# Antibody Fv variants against a Bacillus MaoC-like protein

The target is a MaoC-like domain-containing protein from Bacillus, and the sequence used may cover only one domain. The binder is an antibody Fv directed at a mostly helical site.

Target sequence: MKTIEFIISEADIEAFAHVSGDFNPVHLDQEYAKVHGFPNRISHGLLTMGKVWSVLSSHFLKPNDLPYSYEMKFIAPVFVGDTVTLSINHVGDKWTIKGVCAKKPIINATILIKQ

Starting Fv: VH: EVQLQQSGPELVKPGASVKMSCKASGYTLTSNVMHWVKQKPGQGLEWIGYINFRIGAAKYNEKFKGKATLTSDKSSSTAYMELSSLTSEDSAVYYCARGWHARYWGQGTLVTVSA VL: DIVMTQSPATLSVTPGDRVSLSCRASQSIGNLLHWYRQKSHESPRLLIKYASRLESGIPSRFSGSGSGSDFTLSINSVEPEDVGVYYCQNLYTPPFTFGSGTKLEIK

The two are predicted to dock like this:
């Protein structure tokens, strides 16, 4: 089992909104997020998936490794500036990833990779 | 308090280009977005696009692609808009507005295109 | 593009009147709509955020309501300083289009 960390930055959220076309203010406007009961802006779900892939591929995969399934369960919101700690396990093609923030679960993911 | 200071009025000939500026001051900024808005004399507001200072990326209303070019200088907190191939239809006041909800507006830059 | 249709185009009122300004979006935009007032020779000023949230410093006589595609700005007792043009703006998806405006006049 390996552990690794990442942070969702303000730049990440802004770039993802620009690329994805998802301008929901819960991601971009801190005042709006607070009014809706969140302590800060929340990451787009697909941005979190992209960050997990980035960390997995850069630390554990080779250039020719190719994913053919990626499923994520969103347990809790990921906030801008939070540190996400991933626990990564690998059996055959199946990569199982658990993400926590301050020891509370925020995501679970399964990625199937043909190596 | 955030203040947006726009460059002075421009009198230009058809076919020329003009570049105007919008400088933000007076506050630690939490948003990196600057919108640009056109208003012809006696007419309504028309969204041109935005520029993001942090990532250096712009998004345009399709109507203004090829007409307007949005740039920024992060170190001076200044956004720029260049209008090309000017015609009388480009005679208007041009506003900058800061933040995803456009809370802060500049005073406007008058562009007059005259043969 | 999302078309924002405002009505009426012009509204002439007496101070103290209760008024309502209409804005309709060509598709559902949830509550992602702002209202602005522009006084003569001035920049637009944000009044209402996200359909119903009053901006700091705006008098409580202003209110906003609606969701989906139909929105209303209300002024429960018009004052002479409220003269100007009122715009709604789509914030759901680019282009972030404005309505054509409603001009508020005093008789």
């Amino acid at each position: 089992m390996k552990t690794i960390e990442f942070i969702i930055s303000e730049a990440d959220i802004e770039a993802f909104a620009h690329v994805s076309g998802d301008f929901n203010p819960v991601h971009l406007d801190q005042e709006y997020a607070k009014v809706h009961g969140f302590p800060n802006r929340i990451s787009h779900g697909l941005l979190t998936m992209g960050k997990v892939w980035s960390v997995l591929s850069s630390h554990f995969l080779k250039p020719n490794d190719l994913p053919y399934s990626y499923e994520m369960k969103f347990i809790a919101p990921v906030f801008v500036g939070d540190t996400v700690t991933l626990s990564i396990n690998h059996v055959g093609d199946k990569w199982t990833i658990k993400g926590v923030c301050a020891k509370k679960p925020i995501i679970n993911a399964t990625i199937l990779i043909k190596q | 308090e955030v203040q947006l200071q726009q460059s002075g009025p421009e009198l230009v000939k058809p076919g020329a280009s003009v570049k105007m500026s919008c400088k933000a001051s007076g506050y630690t900024l939490t948003s990196n977005v600057m919108h640009w808005v056109k208003q012809k004399p006696g007419q309504g507001l028309e969204w041109i696009g935005y520029i993001n200072f942090r990532i250096g990326a712009a998004k345009y209303n399709e109507k203004f692609k090829g007409k307007a070019t949005l740039t920024s200088d992060k170190s001076s907190s200044t956004a720029y808009m260049e209008l090309s191939s000017l015609t009388s239809e480009d005679s208007a006041v041009y506003y900058c507005a800061r933040g995803w909800h456009a809370r802060y507006w500049g005073q406007g830059t008058l562009v007059t295109v005259s043969a | 593009d999302i078309v924002m249709t405002q009505s009426p185009a012009t509204l002439s009122v007496t101070p103290g009147d209760r008024v309502s300004l209409s804005c309709r979006a060509s598709q559902s935009i949830g509550n992602l709509l702002h209202w602005y007032r522009q006084k003569s020779h001035e920049s637009p000023r944000l009044l209402i955020k996200y359909a119903s949230r009053l901006e700091s410093g705006i008098p409580s006589r202003f209110s906003g309501s609606g969701s989906g595609s139909d929105f209303t700005l209300s002024i429960n007792s018009v004052e002479p300083e409220d003269v100007g043009v009122y715009y709604c703006q789509n914030l759901y998806t680019p282009p972030f289009t404005f309505g054509s405006g409603t001009k508020l006049e005093i008789k």

Numbering is sequential along each chain. The prefixes H: and L: mark the antibody's heavy and light chains, and residues without a prefix, such as H18 or L28, belong to the target.

On one side of the site, a helix presents E10, A11, E14, A15 and H18. Beside it lie F23, P25 and L28, followed by the acidic D29 and E31 and by Y32 and V35. All structures and effects here are computational predictions, with no laboratory measurement behind them. Each variant is built from the best design so far and compared with it.

## CDR-H2 and CDR-L2

The first variant combines H:I55M, L:K49Y and L:Y50V, and is predicted to be strongly deleterious. In the starting design, H:I55 rests on A15, L:K49 forms a salt bridge with E31, and L:Y50 lies against P25 and Y32 while hydrogen bonding to D29. The variant cannot be placed reliably. Tyrosine lacks the lysine's charge, and valine lacks the tyrosine's ring and hydroxyl, so either loss could contribute.

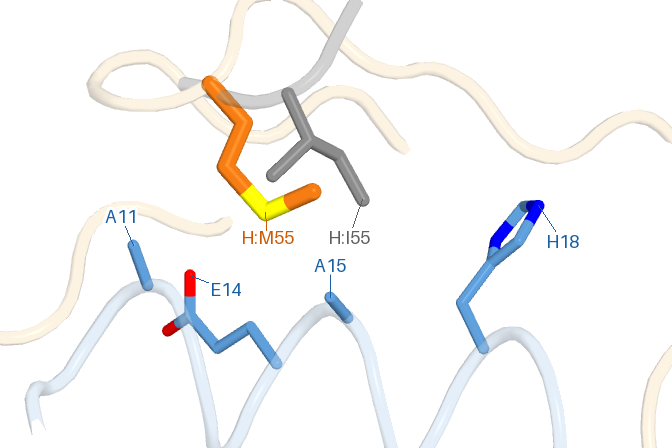
H:I55M is shown near A11, E14, A15 and H18, with the old side chain gray, the new one orange and target residues blue. In every panel, a dashed line is a polar contact in that particular model; the discussion ignores those that don't recur across predictions.

With H:R54L, H:I55F and L:Y50H, computed binding goes down sharply. H:R54 originally covers E10 and A11 and forms salt bridges with E10 and E14, which leucine cannot do. Phenylalanine adds bulk opposite A15, and histidine may be too short to reach D29. No dependable binding orientation emerges to distinguish these possibilities.

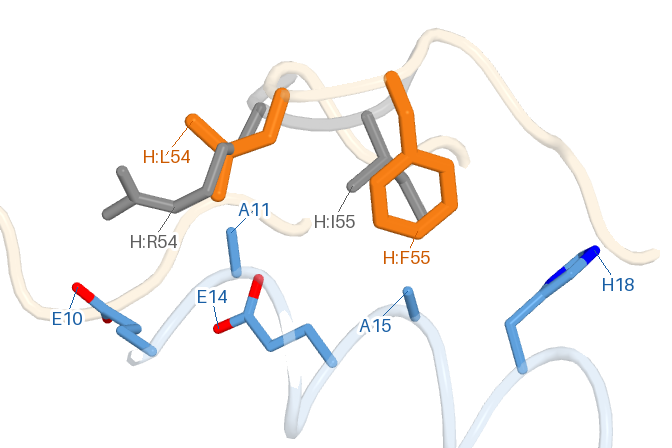
H:I55F and H:R54L are shown with E10, A11, E14, A15 and H18.

The pair L:L32A and L:Y50Q is far inferior by the score. Both original side chains touch P25, whose nonpolar ring suits a leucine or an aromatic neighbour. The variant has no credible docking position, plausibly because a methyl group and a flexible amide leave that ring poorly covered.

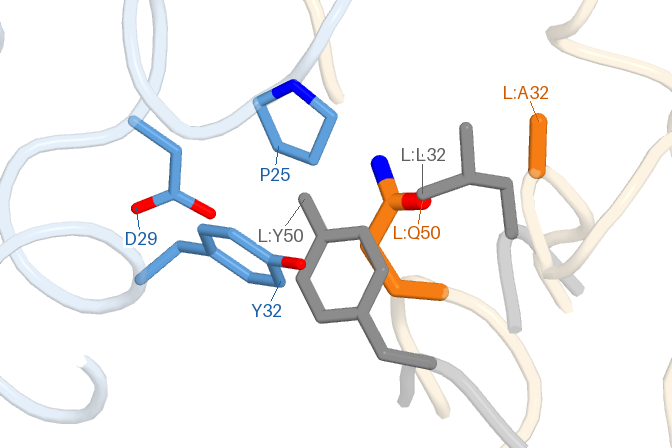
L:Y50Q and L:L32A appear beside P25, D29 and Y32.

Together, H:R54N, H:I55L and L:L32I are predicted to be neutral, and they are not carried forward. The swaps between leucine and isoleucine preserve the contacts with A15 and P25. H:N54 only grazes A11 and gives up the arginine's salt bridges, which suggests that those bridges contribute little.

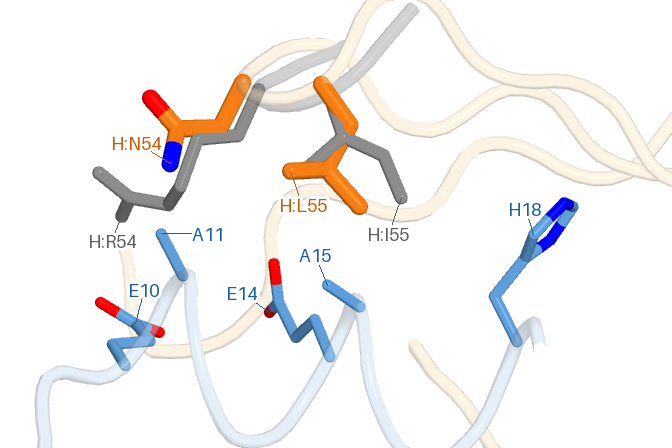
H:I55L and H:R54N are drawn alongside E10, A11, E14, A15 and H18.

## CDR-H1 and the periphery

Computed binding falls steeply with H:N32H and H:A58H. H:N32 originally hydrogen bonds to E14, while H:A58 only brushes H18. The larger imidazole rings may disturb that bond or crowd the loops, but the modelled complex is too uncertain to tell.

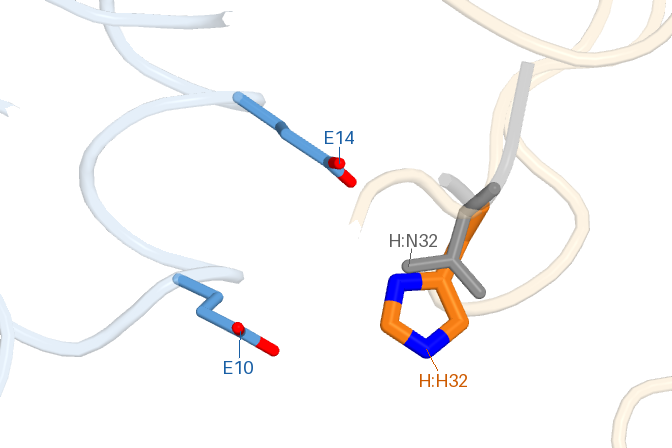
H:N32H is shown with E10 and E14.

A variant carrying H:R103E, L:A51G and L:E55M scores about level with the starting design, which is retained. None of these positions holds a persistent target contact before or after mutation, which may explain why even a charge reversal is tolerated. Elsewhere, H:I55 settles against H18 and H:H101 against D29, without a net benefit.

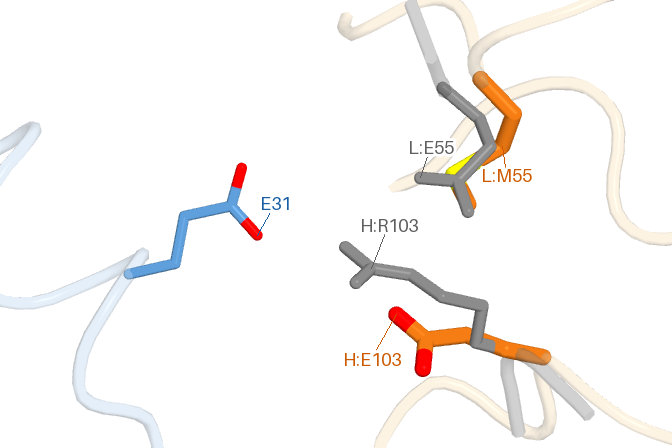
H:R103E and L:E55M are shown relative to E31.

## Contacts around H18, F23 and D29

The combination of H:Y50M, H:I55P and H:H101R is predicted to be highly deleterious. In the starting design, H:Y50 hydrogen bonds to H18 and leans on F23, and H:H101 hydrogen bonds to D29. The variant yields no trustworthy complex. Methionine cannot reproduce the tyrosine's hydroxyl bond, and proline may distort the loop over A15. Arginine could in principle pair with D29, but its own effect is hidden among the others.

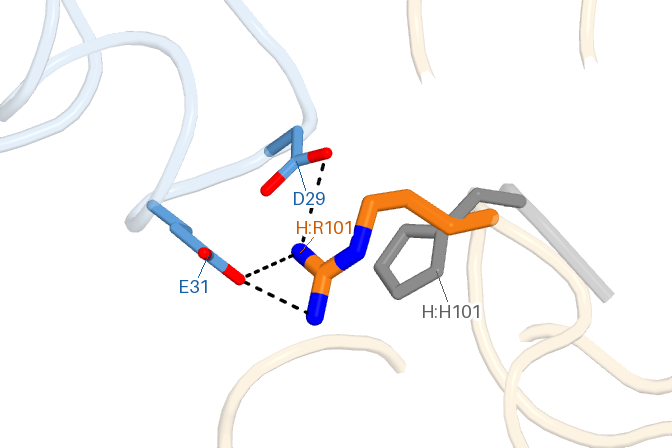
H:H101R appears next to D29 and E31.

With H:Y50P, H:K59E and L:R53E, the design is inferior by the score. H:P50 reaches neither H18 nor F23, and H:E59 keeps the lysine's contact with H18 but not with F23. L:E53 leaves V35 and only skims Y32 and H36. The Fv shifts, bringing H:W100 against E14 and separating H:R54 from E10, A11 and E14. Reduced coverage of F23 and added negative charge facing an acidic site are both plausible causes.

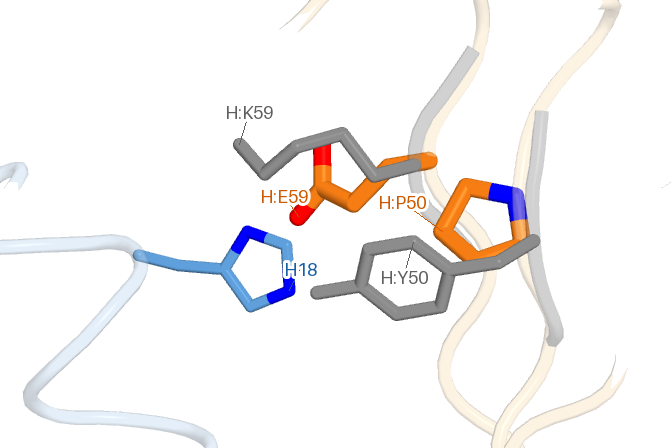
H:K59E and H:Y50P are shown near H18, with the old binder superposed on the new pose.

Introducing H:W100E, L:Y50P and L:P94M sends computed binding far down. H:W100 originally sits against F23 and L28, L:P94 also touches F23, and L:Y50 spans P25, D29 and Y32. The variant's placement is unresolved. Removing both aromatic rings probably strips away much of the nonpolar contact, and glutamate is a poor chemical match for F23 and L28.

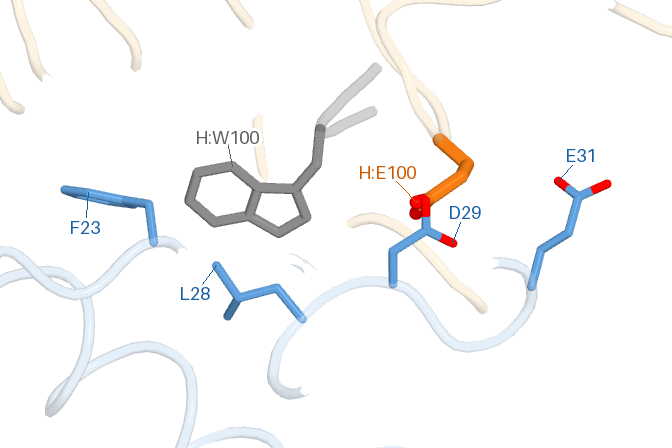
H:W100E is shown with F23, L28, D29 and E31, with the variant superposed on the earlier design's pose.

## Positions facing E14, P25 and Y32

The pair H:N52L and L:N31D is predicted to be beneficial and becomes the best design so far. H:L52 trades the asparagine's hydrogen bond to E14 for close contact with both E14 and H18. L:D31 hydrogen bonds to Y32, which the asparagine only brushed, consistent with a carboxylate being a good acceptor for a tyrosine hydroxyl.

E14 gains hydrogen bonds from H:S31 and H:W100, and the tryptophan also rests against it. H:R54 loses its salt bridges, again suggesting that they are dispensable. The benefit cannot be assigned to either mutation alone.

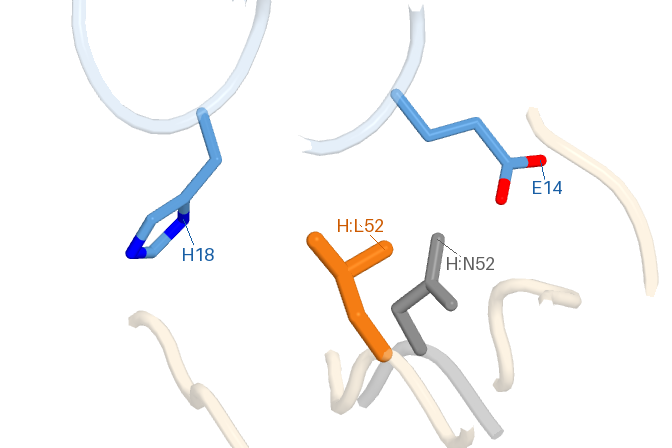
H:N52L is drawn beside E14 and H18.

On this new background, computed binding goes down with H:V33I, L:L32I and L:Y50D. The Fv adopts a different orientation, in which H:I33 meets D29, whereas the valine lightly touched E14. L:I32 loses P25, and L:D50 keeps none of the tyrosine's contacts with P25, D29 and Y32. Because L:L32I appeared in a neutral variant, the aspartate is a likelier cause, as it removes the ring and could repel D29.

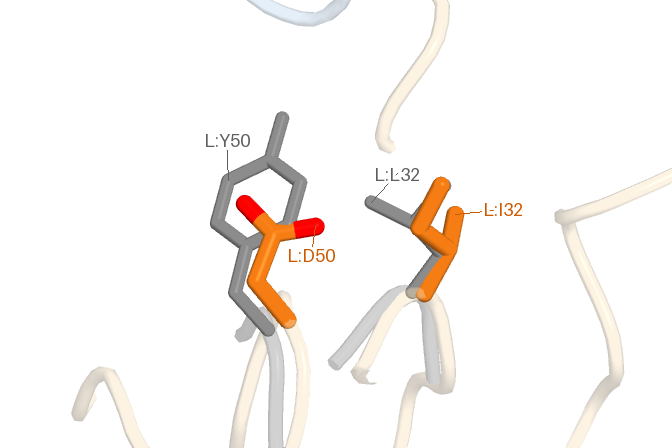
L:Y50D and L:L32I are shown with the old binder superposed on the new pose, where no target residue is close enough to be drawn.

A variant with H:L52E, H:R54L and H:I55R is markedly inferior by the score. H:E52 replaces the leucine's contacts with E14 and H18 by a negative charge next to E14, a likely source of repulsion. H:L54 and H:R55 still touch A11 and A15, respectively. Elsewhere, H:A57 leaves H18, H:W100 loses its hydrogen bond to E14, and L:R53 loses a salt bridge that it makes with E31 in the best design so far.

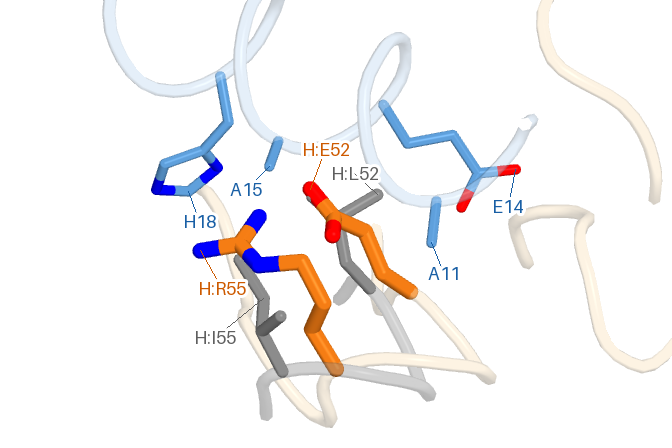
H:L52E and H:I55R are shown among A11, E14, A15 and H18.

For H:L29Y, H:W100V and L:D31L, the predicted effect is severely deleterious. The Fv docks differently, and H:V100 lies against E31, Y32 and V35, with a backbone hydrogen bond to E31, far from the tryptophan's partners E14, F23 and L28. L:L31 cannot hydrogen bond to Y32, and H:Y29 loses the leucine's faint contact with E10. Valine is probably too small to hold the original arrangement, although the lost Y32 bond may also matter.

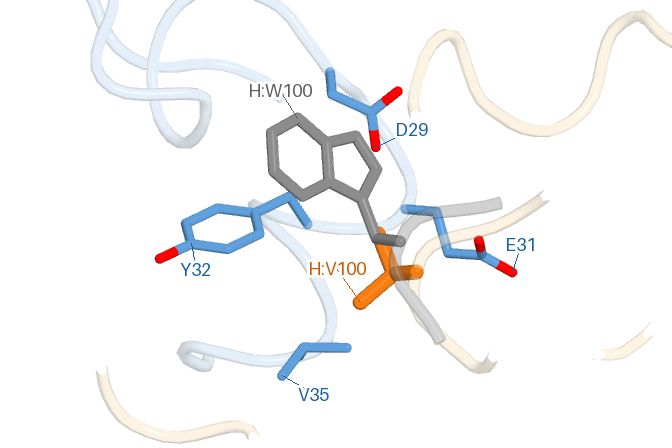
H:W100V is shown near D29, E31, Y32 and V35, with the old binder superposed on the new pose.

Combining H:Y50Q, H:R54L and H:W100Y lowers computed binding. H:Q50 loses the hydrogen bond to H18 and only grazes F23. H:L54 extends the contact at A11 to E10 and E14, including a backbone hydrogen bond to E14. H:Y100 hydrogen bonds to the F23 backbone and touches P25, L28 and D29, but gives up E14. H:S31 also loses its bond to E14, while H:L52 and H:K59 part from H18. The new contacts apparently fail to offset these losses along the helix.

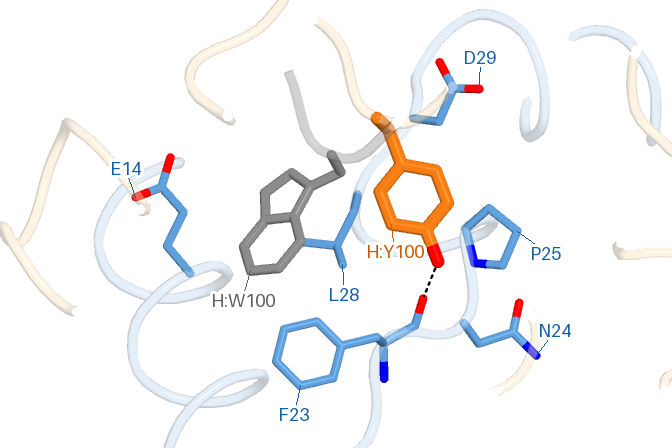
H:W100Y appears with E14, F23, N24, P25, L28 and D29.

## The region from D29 to V35

The variant with H:H101K, L:L32V and L:R53I is superior by the score, and all three mutations are carried forward. H:K101 forms salt bridges with D29 and E31, where the histidine had come to touch D29 only lightly. L:V32 keeps the contact with P25. L:I53 gives up the arginine's bridge to E31 but stays against V35, a good match for a branched nonpolar side chain. H:W100 no longer presses against E14 but retains its hydrogen bond. The lysine's charge pairing is an attractive explanation, although no variant isolates it.

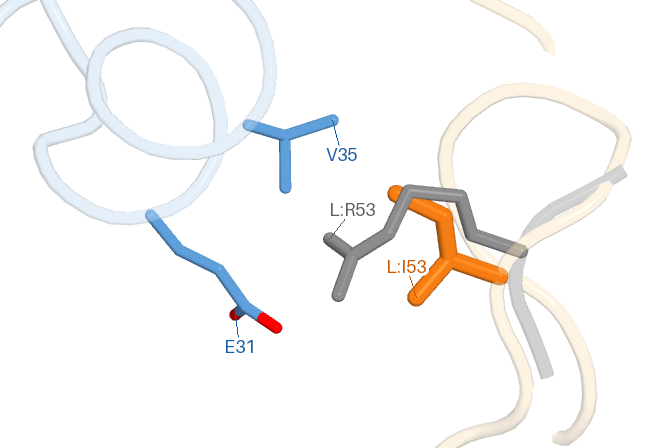
L:R53I is shown beside E31 and V35.

Adding H:S31R, H:R54L and L:Y50R to that design is predicted to be strongly deleterious. H:R31 loses the serine's hydrogen bond to E14 and sits near the positively charged R41, while H:L54 only brushes A11. L:R50 forms a salt bridge with D29 and still touches Y32, but leaves P25. Although H:W100 regains close contact with E14, L:D31 loses its bond to Y32, L:I53 leaves V35, and H:R103 loses a bridge that it now makes with E31 in the best design so far. Positive charge therefore seems to help only in particular places.

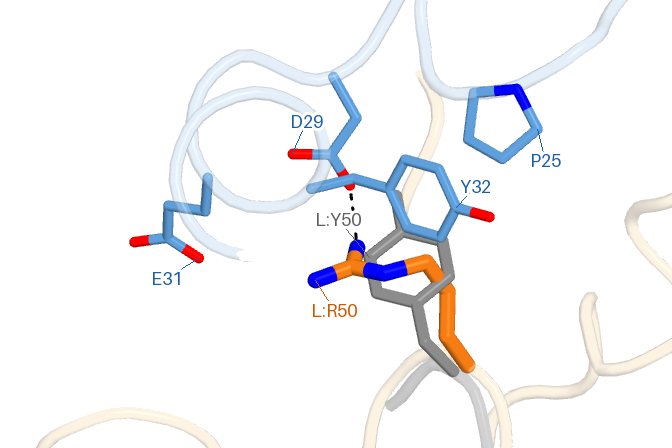
L:Y50R is drawn with P25, D29, E31 and Y32.

Computed binding drops substantially with H:A57Y, H:R103V and L:K49R. H:Y57 touches H18 as the alanine did, and L:R49 keeps the salt bridge to E31 but not the lysine's close packing there. H:V103 loses the arginine's bridge to E31, and H:R54 leaves A11. Position H:103 tolerated mutation when it made no contact, so its importance may depend on the background. These modest contact changes do not fully explain so large a drop.

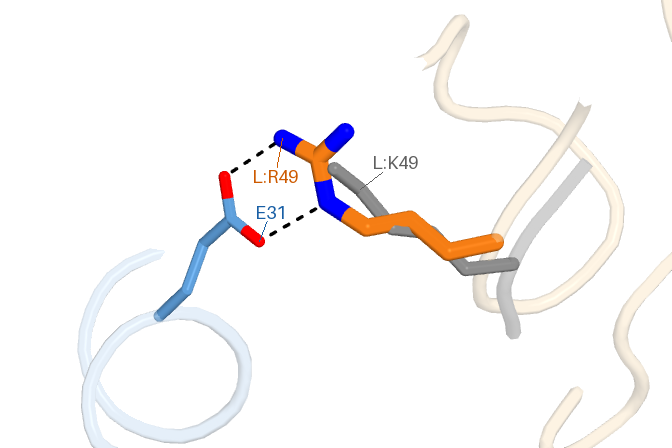
L:K49R is shown next to E31.

## The overall best design

The best design carries H:N52L, H:H101K, L:N31D, L:L32V and L:R53I. It is far superior to the starting Fv by the score, and its predicted interface is moderately confident.

Final Fv: VH: EVQLQQSGPELVKPGASVKMSCKASGYTLTSNVMHWVKQKPGQGLEWIGYILFRIGAAKYNEKFKGKATLTSDKSSSTAYMELSSLTSEDSAVYYCARGWKARYWGQGTLVTVSA VL: DIVMTQSPATLSVTPGDRVSLSCRASQSIGDVLHWYRQKSHESPRLLIKYASILESGIPSRFSGSGSGSDFTLSINSVEPEDVGVYYCQNLYTPPFTFGSGTKLEIK

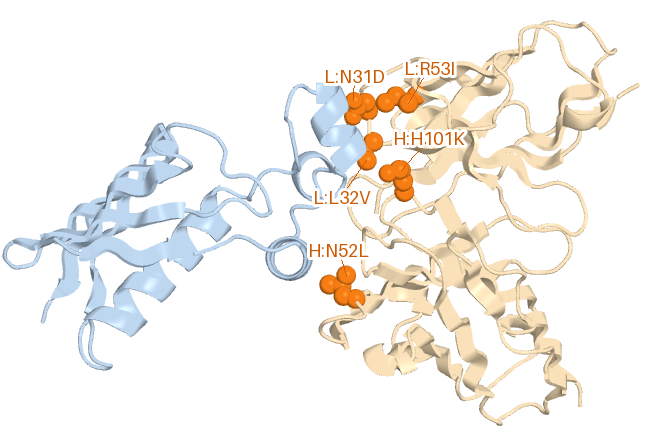
The whole final complex is shown with the target pale blue, the binder pale orange and the side chains that differ from the start as orange spheres.

## What the target wants from a binder

The predictions favor an aromatic core, with H:Y50 against H18 and F23, H:W100 between E14, F23 and L28, and L:Y50 across P25, D29 and Y32. Each combines a broad ring with a hydrogen bond. Every variant replacing one of them is predicted to be deleterious, though always in company with other mutations. H:K59, L:P94 and L:F96 complete the cover over F23.

Around this core, the predictions favor aliphatic side chains at H:52 against E14 and H18, at H:55 against A15, at L:32 against P25 and at L:53 against V35. E14 takes hydrogen bonds from H:S31, H:W100 and the H:N32 backbone, while salt bridges from H:54 appear unnecessary. Y32 suits an acceptor such as L:D31. Positive charge is best placed at H:K101, facing D29 and E31, and at H:R103 and L:K49, facing E31.

The predictions argue against acidic side chains at H:52 or L:50, arginine at H:31 near R41, and trading a core aromatic ring for a salt bridge.